The target is a late competence development ComFB family protein from an unclassified Pseudoalteromonas, possibly a single domain of it.

Target sequence: MSFYDDVHNYYEKLVTEEVIRQQLHQMYDSNLLADLCCTALNQLPPRYIRSDVDMAFYLSINEAEQMQNRAAAAIEVARSLISQRGTDAEYRQTPR

Starting nanobody, numbered sequentially along the chain: EVQLVESGGGLVQAGGSLRLSCVASGIIRHRYFMAWYRQPPGNERDWVATITDSIKDYADSVKGRFTVSRDNAKNTLYLQMNSLEPEDTATYYCWDLFYNIWGQGTLVTVSS

The two are predicted to dock like this:
Amino acid sequence: MSFYDDVHNYYEKLVTEEVIRQQLHQMYDSNLLADLCCTALNQLPPRYIRSDVDMAFYLSINEAEQMQNRAAAAIEVARSLISQRGTDAEYRQTPR
Amino acid sequence: EVQLVESGGGLVQAGGSLRLSCVASGIIRHRYFMAWYRQPPGNERDWVATITDSIKDYADSVKGRFTVSRDNAKNTLYLQMNSLEPEDTATYYCWDLFYNIWGQGTLVTVSS
Repeated sequence: MSFYDDVHNYYEKLVTEEVIRQQLHQMYDSNLLADLCCTALNQLPPRYIRSDVDMAFYLSINEAEQMQNRAAAAIEVARSLISQRGTDAEYRQTPR
Repeated sequence: EVQLVESGGGLVQAGGSLRLSCVASGIIRHRYFMAWYRQPPGNERDWVATITDSIKDYADSVKGRFTVSRDNAKNTLYLQMNSLEPEDTATYYCWDLFYNIWGQGTLVTVSS
């Protein structure tokens, strides 16, 4: 098992699950969805974990809830930033 | 090189079934966010289904008829299509969020 198979940023899971919870995968095209996730991840401190580790060993219920709330907030910031870029001539617009 | 290659398309009568495959090569991530899209002739590409390591979701038009799944050992994404209708005729594409890449597609034709 390589390093990349075993180690990953847990916020990738939380952000992508929030995308589905908010039905953004149904509303946004592929390029915009990738930009949204990237923007949201850049709002978050990385939290690396191993792929075969149960998060229950490392997170309290309160910490898990806090991380979920941070991911949702990061998505909201990302939606706002992308909306501003889409209406601002200074920023590149996502092609269809 | 990271590539997605779809297969399993073909001609099928209405009411029939097909299973599509999408083989991902060069992808080495533990987490995945992959989807199937389809492009009917002369139309835009439409979302069909999404799968992550924990969640599956489907477009309303295919719920109950289509099932997305993944075989991690083979690094392969599947789309099981049952009760096919002529409106399901399209080129089917798989897509990976983290690499933002598409396969070249596999044609499904459903005859009445």

All structures and binding outcomes here are computed predictions rather than measurements.

In the binder's CDR2, Thr50 rests against the target's His25, and Ser54 hydrogen-bonds to the target's Glu17. Should we expect T50V+S54D to leave binding intact, or change it?

Prediction: Change it, for the better. Val50 touches the target's Ile20 as well as His25, while Asp54 holds no steady contact. The binder's Tyr32 also engages the target's His8 and Glu12. Valine plausibly suits the greasy Ile20, though neither mutation is tested alone. This design becomes the reference.

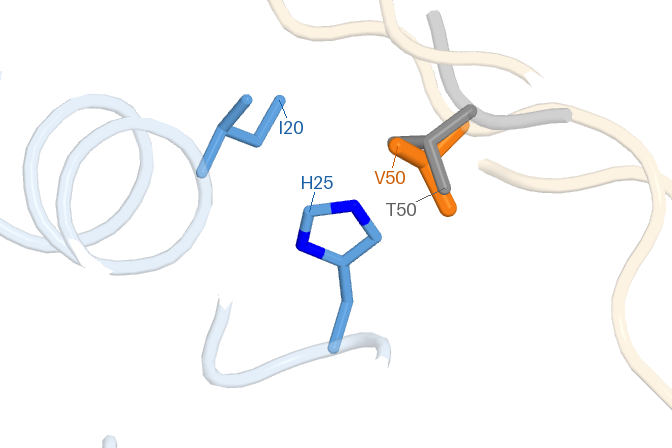
T50V beside the target's Ile20 and His25, with the old side chain gray, the new one orange and target residues blue. In every panel, a dashed line is a polar contact in that particular model; the discussion ignores those that don't recur across predictions.

The binder's Ile28 grazes the target's Phe3 and Tyr4. In CDR3, Leu97 lies against the target's Ala34 and Cys37, and Asn100 touches Ala34 and hydrogen-bonds to Asn31. Would I28P+L97M+N100L be a gain or a loss?

Prediction: A loss. Pro28 stays peripheral and Met97 adds the target's Leu33, but Leu100 only brushes Ala34. Its side chain cannot hydrogen-bond to Asn31, which may explain the drop.

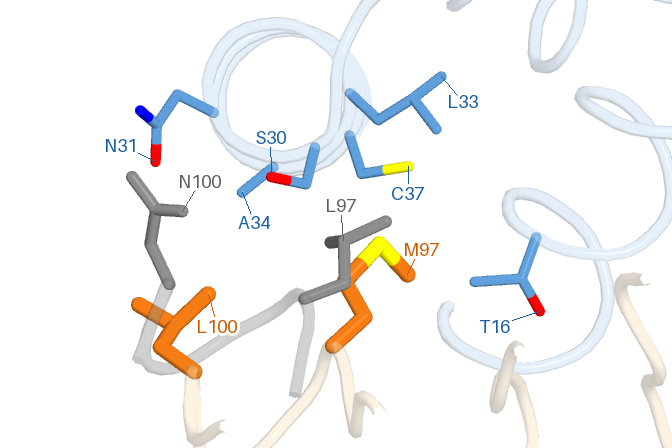
L97M and N100L near the target's Asn31, Leu33, Ala34 and Cys37.

The binder's Val50 sits on the target's Ile20 and His25, Leu97 on Ala34 and Cys37, and Asn100 on Asn31 and Ala34. Does V50T+L97R+N100Y help or harm binding?

Prediction: It harms it badly. The binder finds no reliable placement, so there are no contacts to read. A charge on a nonpolar patch and a bulky ring replacing asparagine are both suspects.

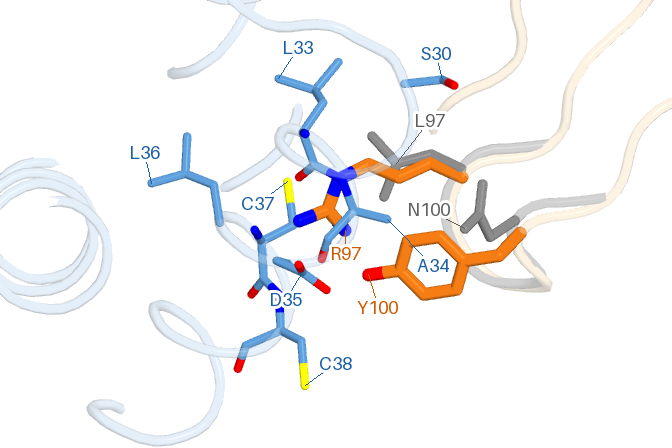
L97R and N100Y laid onto the reference pose, near the target's Leu33, Ala34 and Cys37.

The binder's Asp57 leans on the target's His25 and hydrogen-bonds to both His25 and Gln26. Should D57S be considered a gain-of-binding variant?

Prediction: No, it loses binding. Ser57 keeps only the His25 bond. Serine is probably too short to bridge both partners as aspartate does.

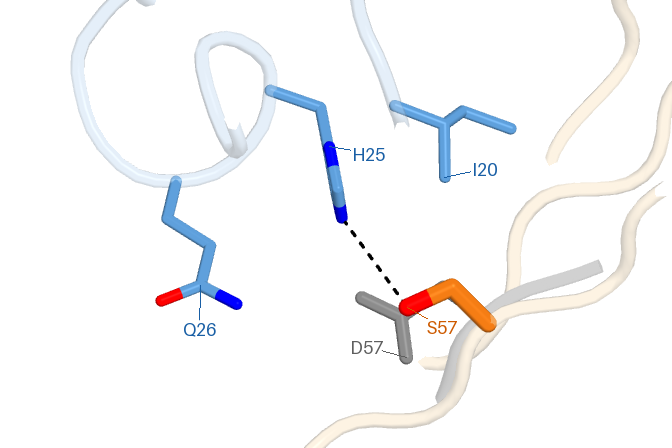
D57S beside the target's His25 and Gln26.

In CDR1, Ile28 skims the target's Phe3 and Tyr4, while Tyr32 hydrogen-bonds to the target's His8 and touches Glu12 and Lys13. What does I28W+Y32V do to affinity?

Prediction: It leaves it about the same. Trp28 has no lasting contact, and Val32 settles on the target's Glu12 and Thr16. The binder's Arg29 and Asp53 lose their salt bridges too, suggesting that these polar links are expendable.

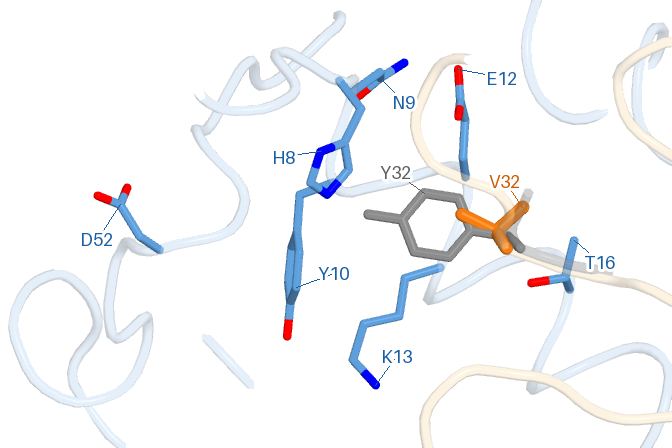
Y32V near the target's His8, Glu12, Lys13 and Thr16.

The binder's Phe33 covers the target's Thr16, Val19 and Ile20, Asp57 holds His25 and Gln26, and Ile28 brushes Phe3 and Tyr4. Does I28R+F33G+D57E weaken binding?

Prediction: Yes, greatly. The binder shifts position, Arg28 finds no steady partner, Gly33 scarcely reaches Thr16, and Glu57 bonds to the target's Gln23 instead. Removing the ring likely leaves a hydrophobic gap, and the altered hydrogen bonds may add to the cost.

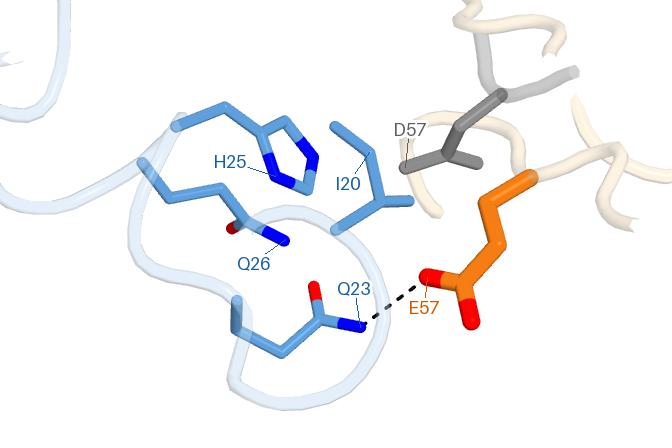
D57E near the target's Gln23, His25 and Gln26.

The binder's Ile28 makes only glancing contact with the target's Phe3 and Tyr4. Should we expect I28V to leave binding intact, or change it?

Prediction: Leave it intact. Val28 grazes the target's Tyr4 and Asp5. At the rim of the interface, one carbon apparently matters little.

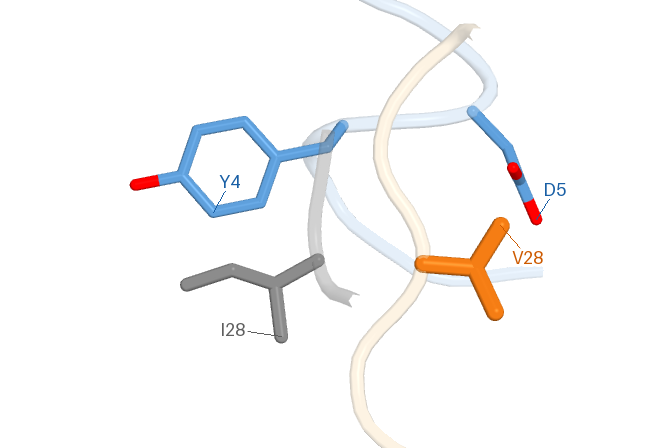
I28V beside the target's Tyr4 and Asp5.

The binder's His30 lightly touches the target's Asp5 and His8. Would H30F be a gain or a loss?

Prediction: Neither one. Phe30 makes no steady contact, and the salt bridge to the target's Glu12 passes from the binder's Arg29 to Arg31. This loop seems able to swap partners cheaply.

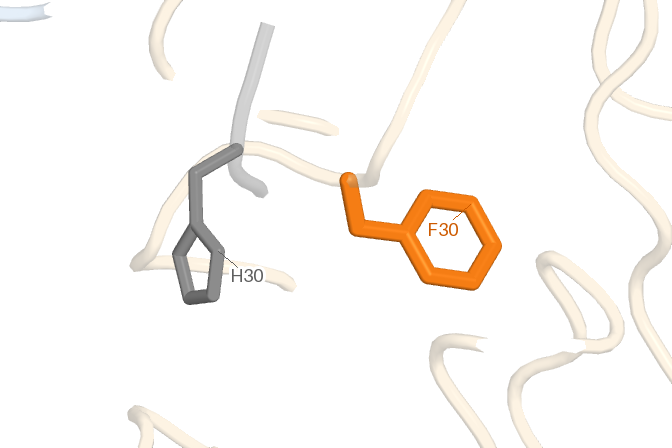
H30F, with the old binder laid onto the new pose and no target residue close enough to draw.

The binder's Arg29 forms a salt bridge with the target's Glu12, and Thr52 rests on the target's Thr16 and Ile20. Does R29K+T52E help or harm binding?

Prediction: Neither, really. Lys29 loses the bridge. Glu52 keeps the packing and hydrogen-bonds to Thr16, but sits near the target's like-charged Glu17. Gains and costs may cancel.

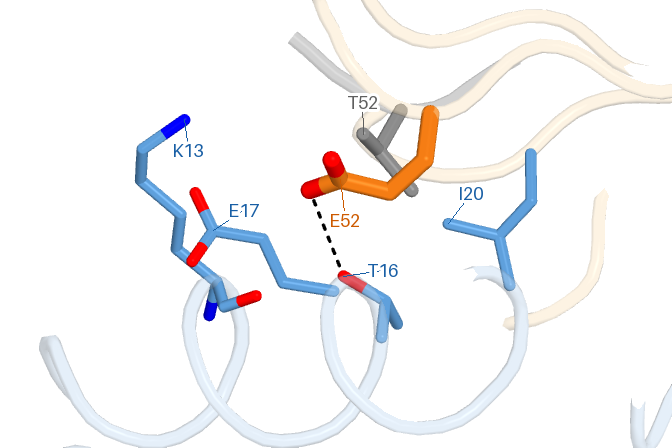
T52E beside the target's Thr16, Glu17 and Ile20.

The binder's Tyr32 contacts the target's His8, Glu12 and Lys13, and Asp53 pairs with that same lysine. Should Y32L+D53E be considered a gain-of-binding variant?

Prediction: No, binding is neutral. Leu32 loses steady contact, and Glu53 touches Lys13 without a salt bridge, close to the target's negative Asp52. Again, these polar contacts look dispensable.

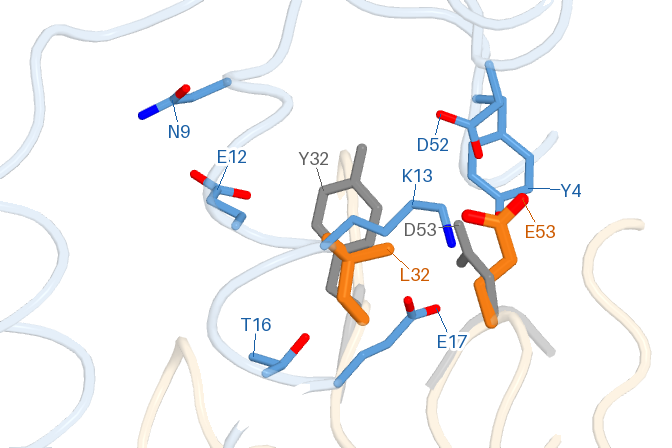
Y32L and D53E near the target's Glu12, Lys13 and Asp52.

In CDR3, Phe98 lies against the target's Glu12, Thr16 and Leu41. What does F98L do to affinity?

Prediction: It raises it. Leu98 keeps Glu12 and Thr16 but gives up Leu41, and the binder's Leu97 leaves the target's Ala34. The contacts don't explain the gain, though a smaller, more flexible side chain may fit more easily. This is the new reference.

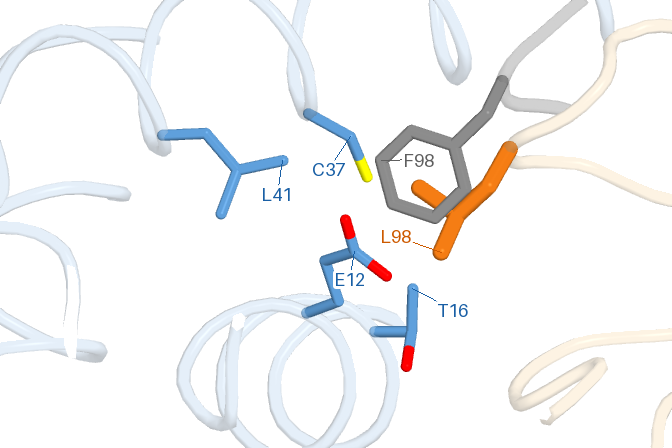
F98L near the target's Glu12, Thr16 and Leu41.

In the reference, the binder's Asp54 forms a salt bridge with the target's Lys13 and lies near the negative Glu17. Does D54R weaken binding?

Prediction: No, binding looks unaffected. Arg54 pairs with Glu17 but approaches the target's positive Lys13 and Arg21. On this mixed surface, either charge seems to buy both attraction and repulsion.

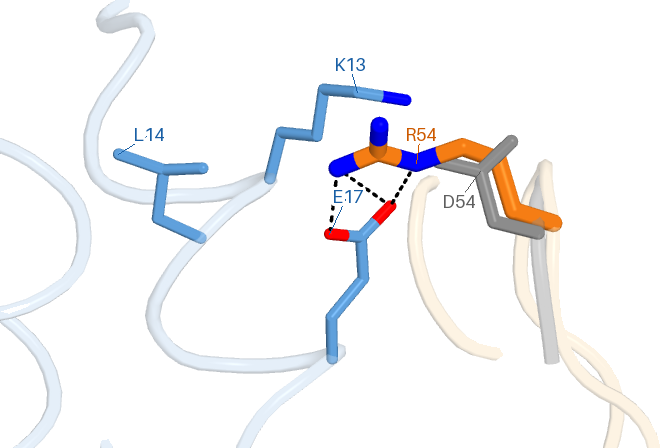
D54R beside the target's Lys13 and Glu17.

The binder's Ile51 grazes the target's Ile20, Asp53 pairs with Lys13, and Asp57 bonds to His25 and Gln26. Should we expect I51V+D53P+D57F to leave binding intact, or change it?

Prediction: Change it, for the worse. Val51 still grazes Ile20, Pro53 loses the salt bridge, and Phe57 rests on the target's Gln23 and His25 without hydrogen bonds. Since earlier trials tolerate losing that bridge, position 57 is the likelier cause.

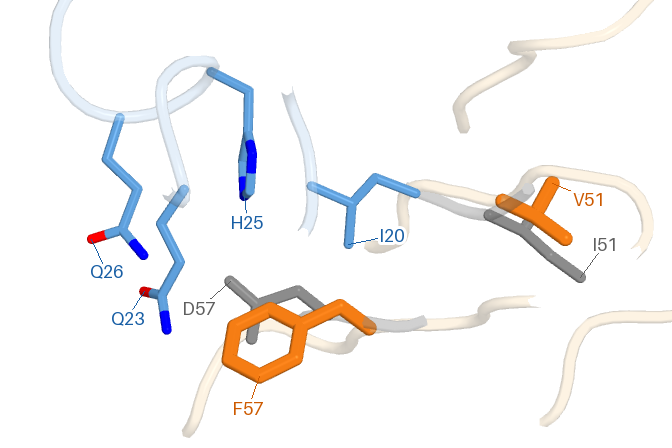
D57F and I51V near the target's Ile20, Gln23, His25 and Gln26.

The binder's Asp57 hydrogen-bonds to the target's His25 and Gln26. Would D57Q be a gain or a loss?

Prediction: A loss. Gln57 bonds to the target's Gln23 and His25 and touches Ile20, but misses Gln26. Hydrogen bonding alone seems insufficient, so aspartate's length or charge probably matters.

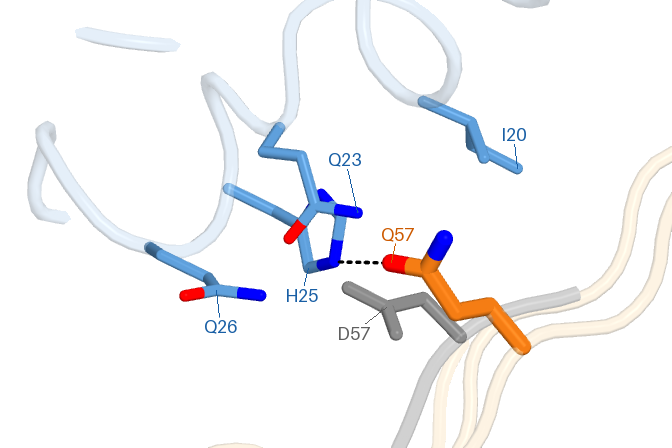
D57Q among the target's Ile20, Gln23, His25 and Gln26.

The binder's Thr52 and Ile55 both sit on the target's Glu17 and Ile20, while Tyr99 has no steady contact. Does T52A+I55L+Y99R help or harm binding?

Prediction: It helps. Ala52 and Leu55 keep those contacts, Leu55 also reaches the target's Arg21, and Arg99 has no steady partner. The binder's Asp54 leaves both Lys13 and Glu17 on the target. Leucine's broader packing may contribute, but this trial cannot assign credit. All three mutations join the reference.

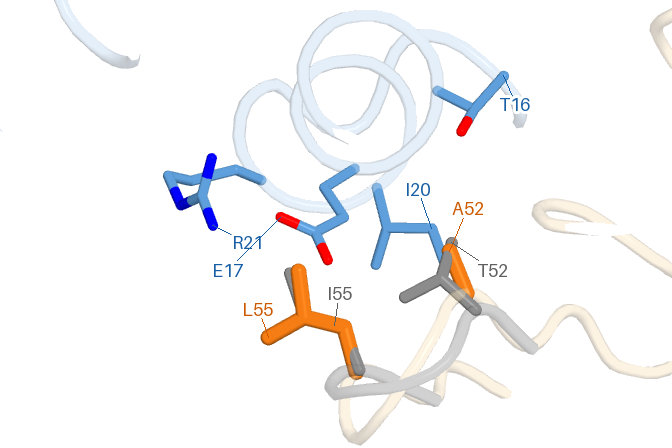
I55L and T52A beside the target's Glu17, Ile20 and Arg21.

The binder's Asp57 holds the target's His25 and Gln26, and Leu97 now lies on Leu33 and Cys37. Should D57K+L97M be considered a gain-of-binding variant?

Prediction: No, it loses a great deal of binding. Met97 spreads onto the target's Thr16 and Val19, but Lys57 only touches Ile20, with both hydrogen bonds gone. The long, positive lysine is the likelier culprit, though methionine is never tested alone.

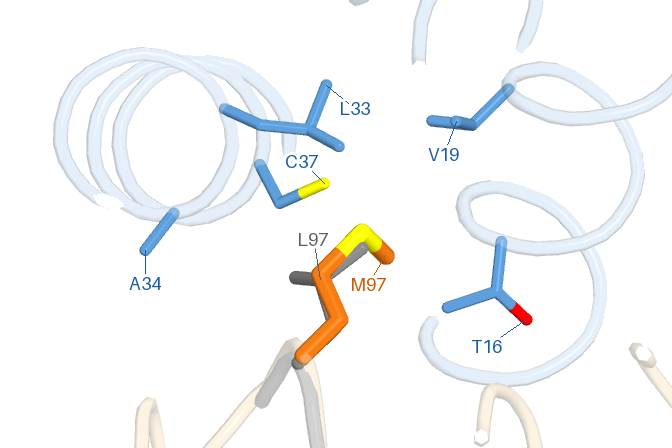
L97M near the target's Thr16, Val19, Leu33 and Cys37.

The binder's Phe33 lies across the target's Thr16, Val19 and Ile20. What does F33I do to affinity?

Prediction: It reduces it. Ile33 touches the same residues, so the contacts alone don't explain the drop. A broad, flat ring probably fills this patch better than a smaller branched chain.

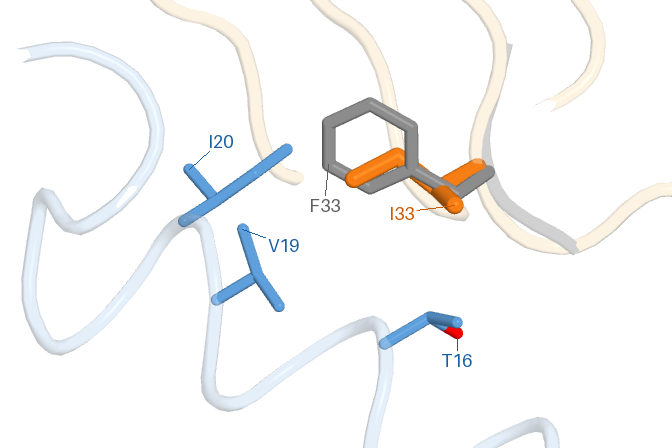
F33I against the target's Thr16, Val19 and Ile20.

The binder's Ala52 sits against the target's Glu17 and Ile20. Does A52T weaken binding?

Prediction: No, binding looks unaffected. Thr52 keeps both contacts, and the binder's Asp54 regains its bridge to the target's Lys13. The gain from T52A+I55L+Y99R therefore probably comes from position 55, position 99 or both. The reference keeps alanine.

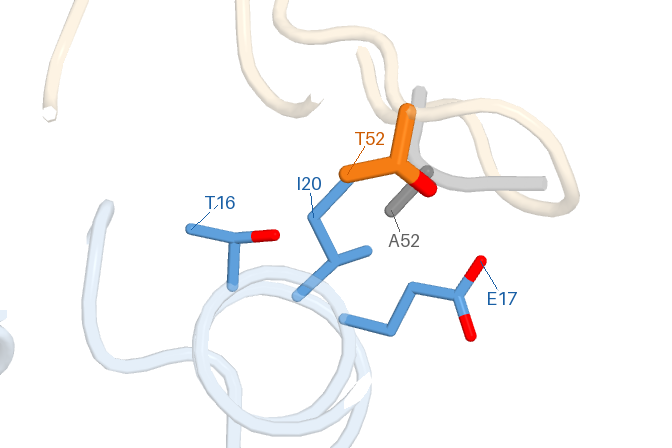
A52T beside the target's Glu17 and Ile20.

The best design carries T50V+T52A+S54D+I55L+F98L+Y99R. It has a confidently modelled interface and is predicted to bind far better than the start.

Final sequence: EVQLVESGGGLVQAGGSLRLSCVASGIIRHRYFMAWYRQPPGNERDWVAVIADDLKDYADSVKGRFTVSRDNAKNTLYLQMNSLEPEDTATYYCWDLLRNIWGQGTLVTVSS

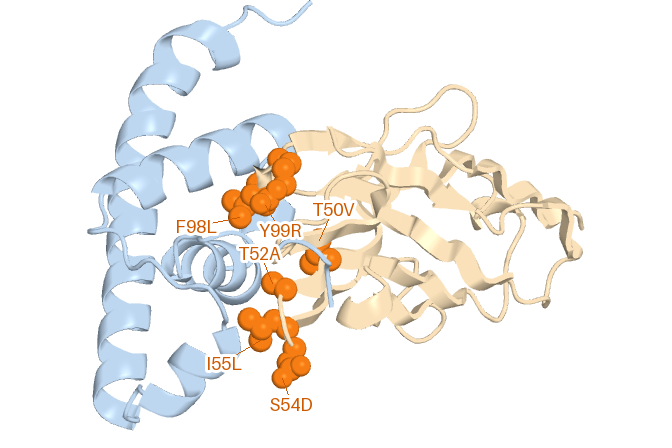
The whole final complex, with the target pale blue, the binder pale orange and side chains that differ from the start as orange spheres.

The predictions favor a binder that covers the target's helical patch at Thr16, Val19 and Ile20 with nonpolar side chains: an aromatic ring at binder position 33, flanked in the best design by Val50 and Leu55. In CDR3, they favor leucine over phenylalanine at 98. They also favor keeping Leu97 on the target's Leu33 and Cys37, and Asn100 bonded to Asn31, although those two only change in combinations. Framework residues Trp47 and Trp102, with CDR3's Trp95, add packing but go untested.

The clearest polar preference is aspartate at binder position 57, bridging the target's His25 and Gln26. Every variant that replaces it loses the Gln26 bond and is predicted to bind worse. Binder positions 28, 29, 30, 32, 52, 53 and 54 tolerate at least some change, and salt bridges to the target's Glu12 and Lys13 appear optional. The changes to avoid are replacing Asp57, shrinking Phe33 and, less certainly, putting charge or bulk at 97 and 100.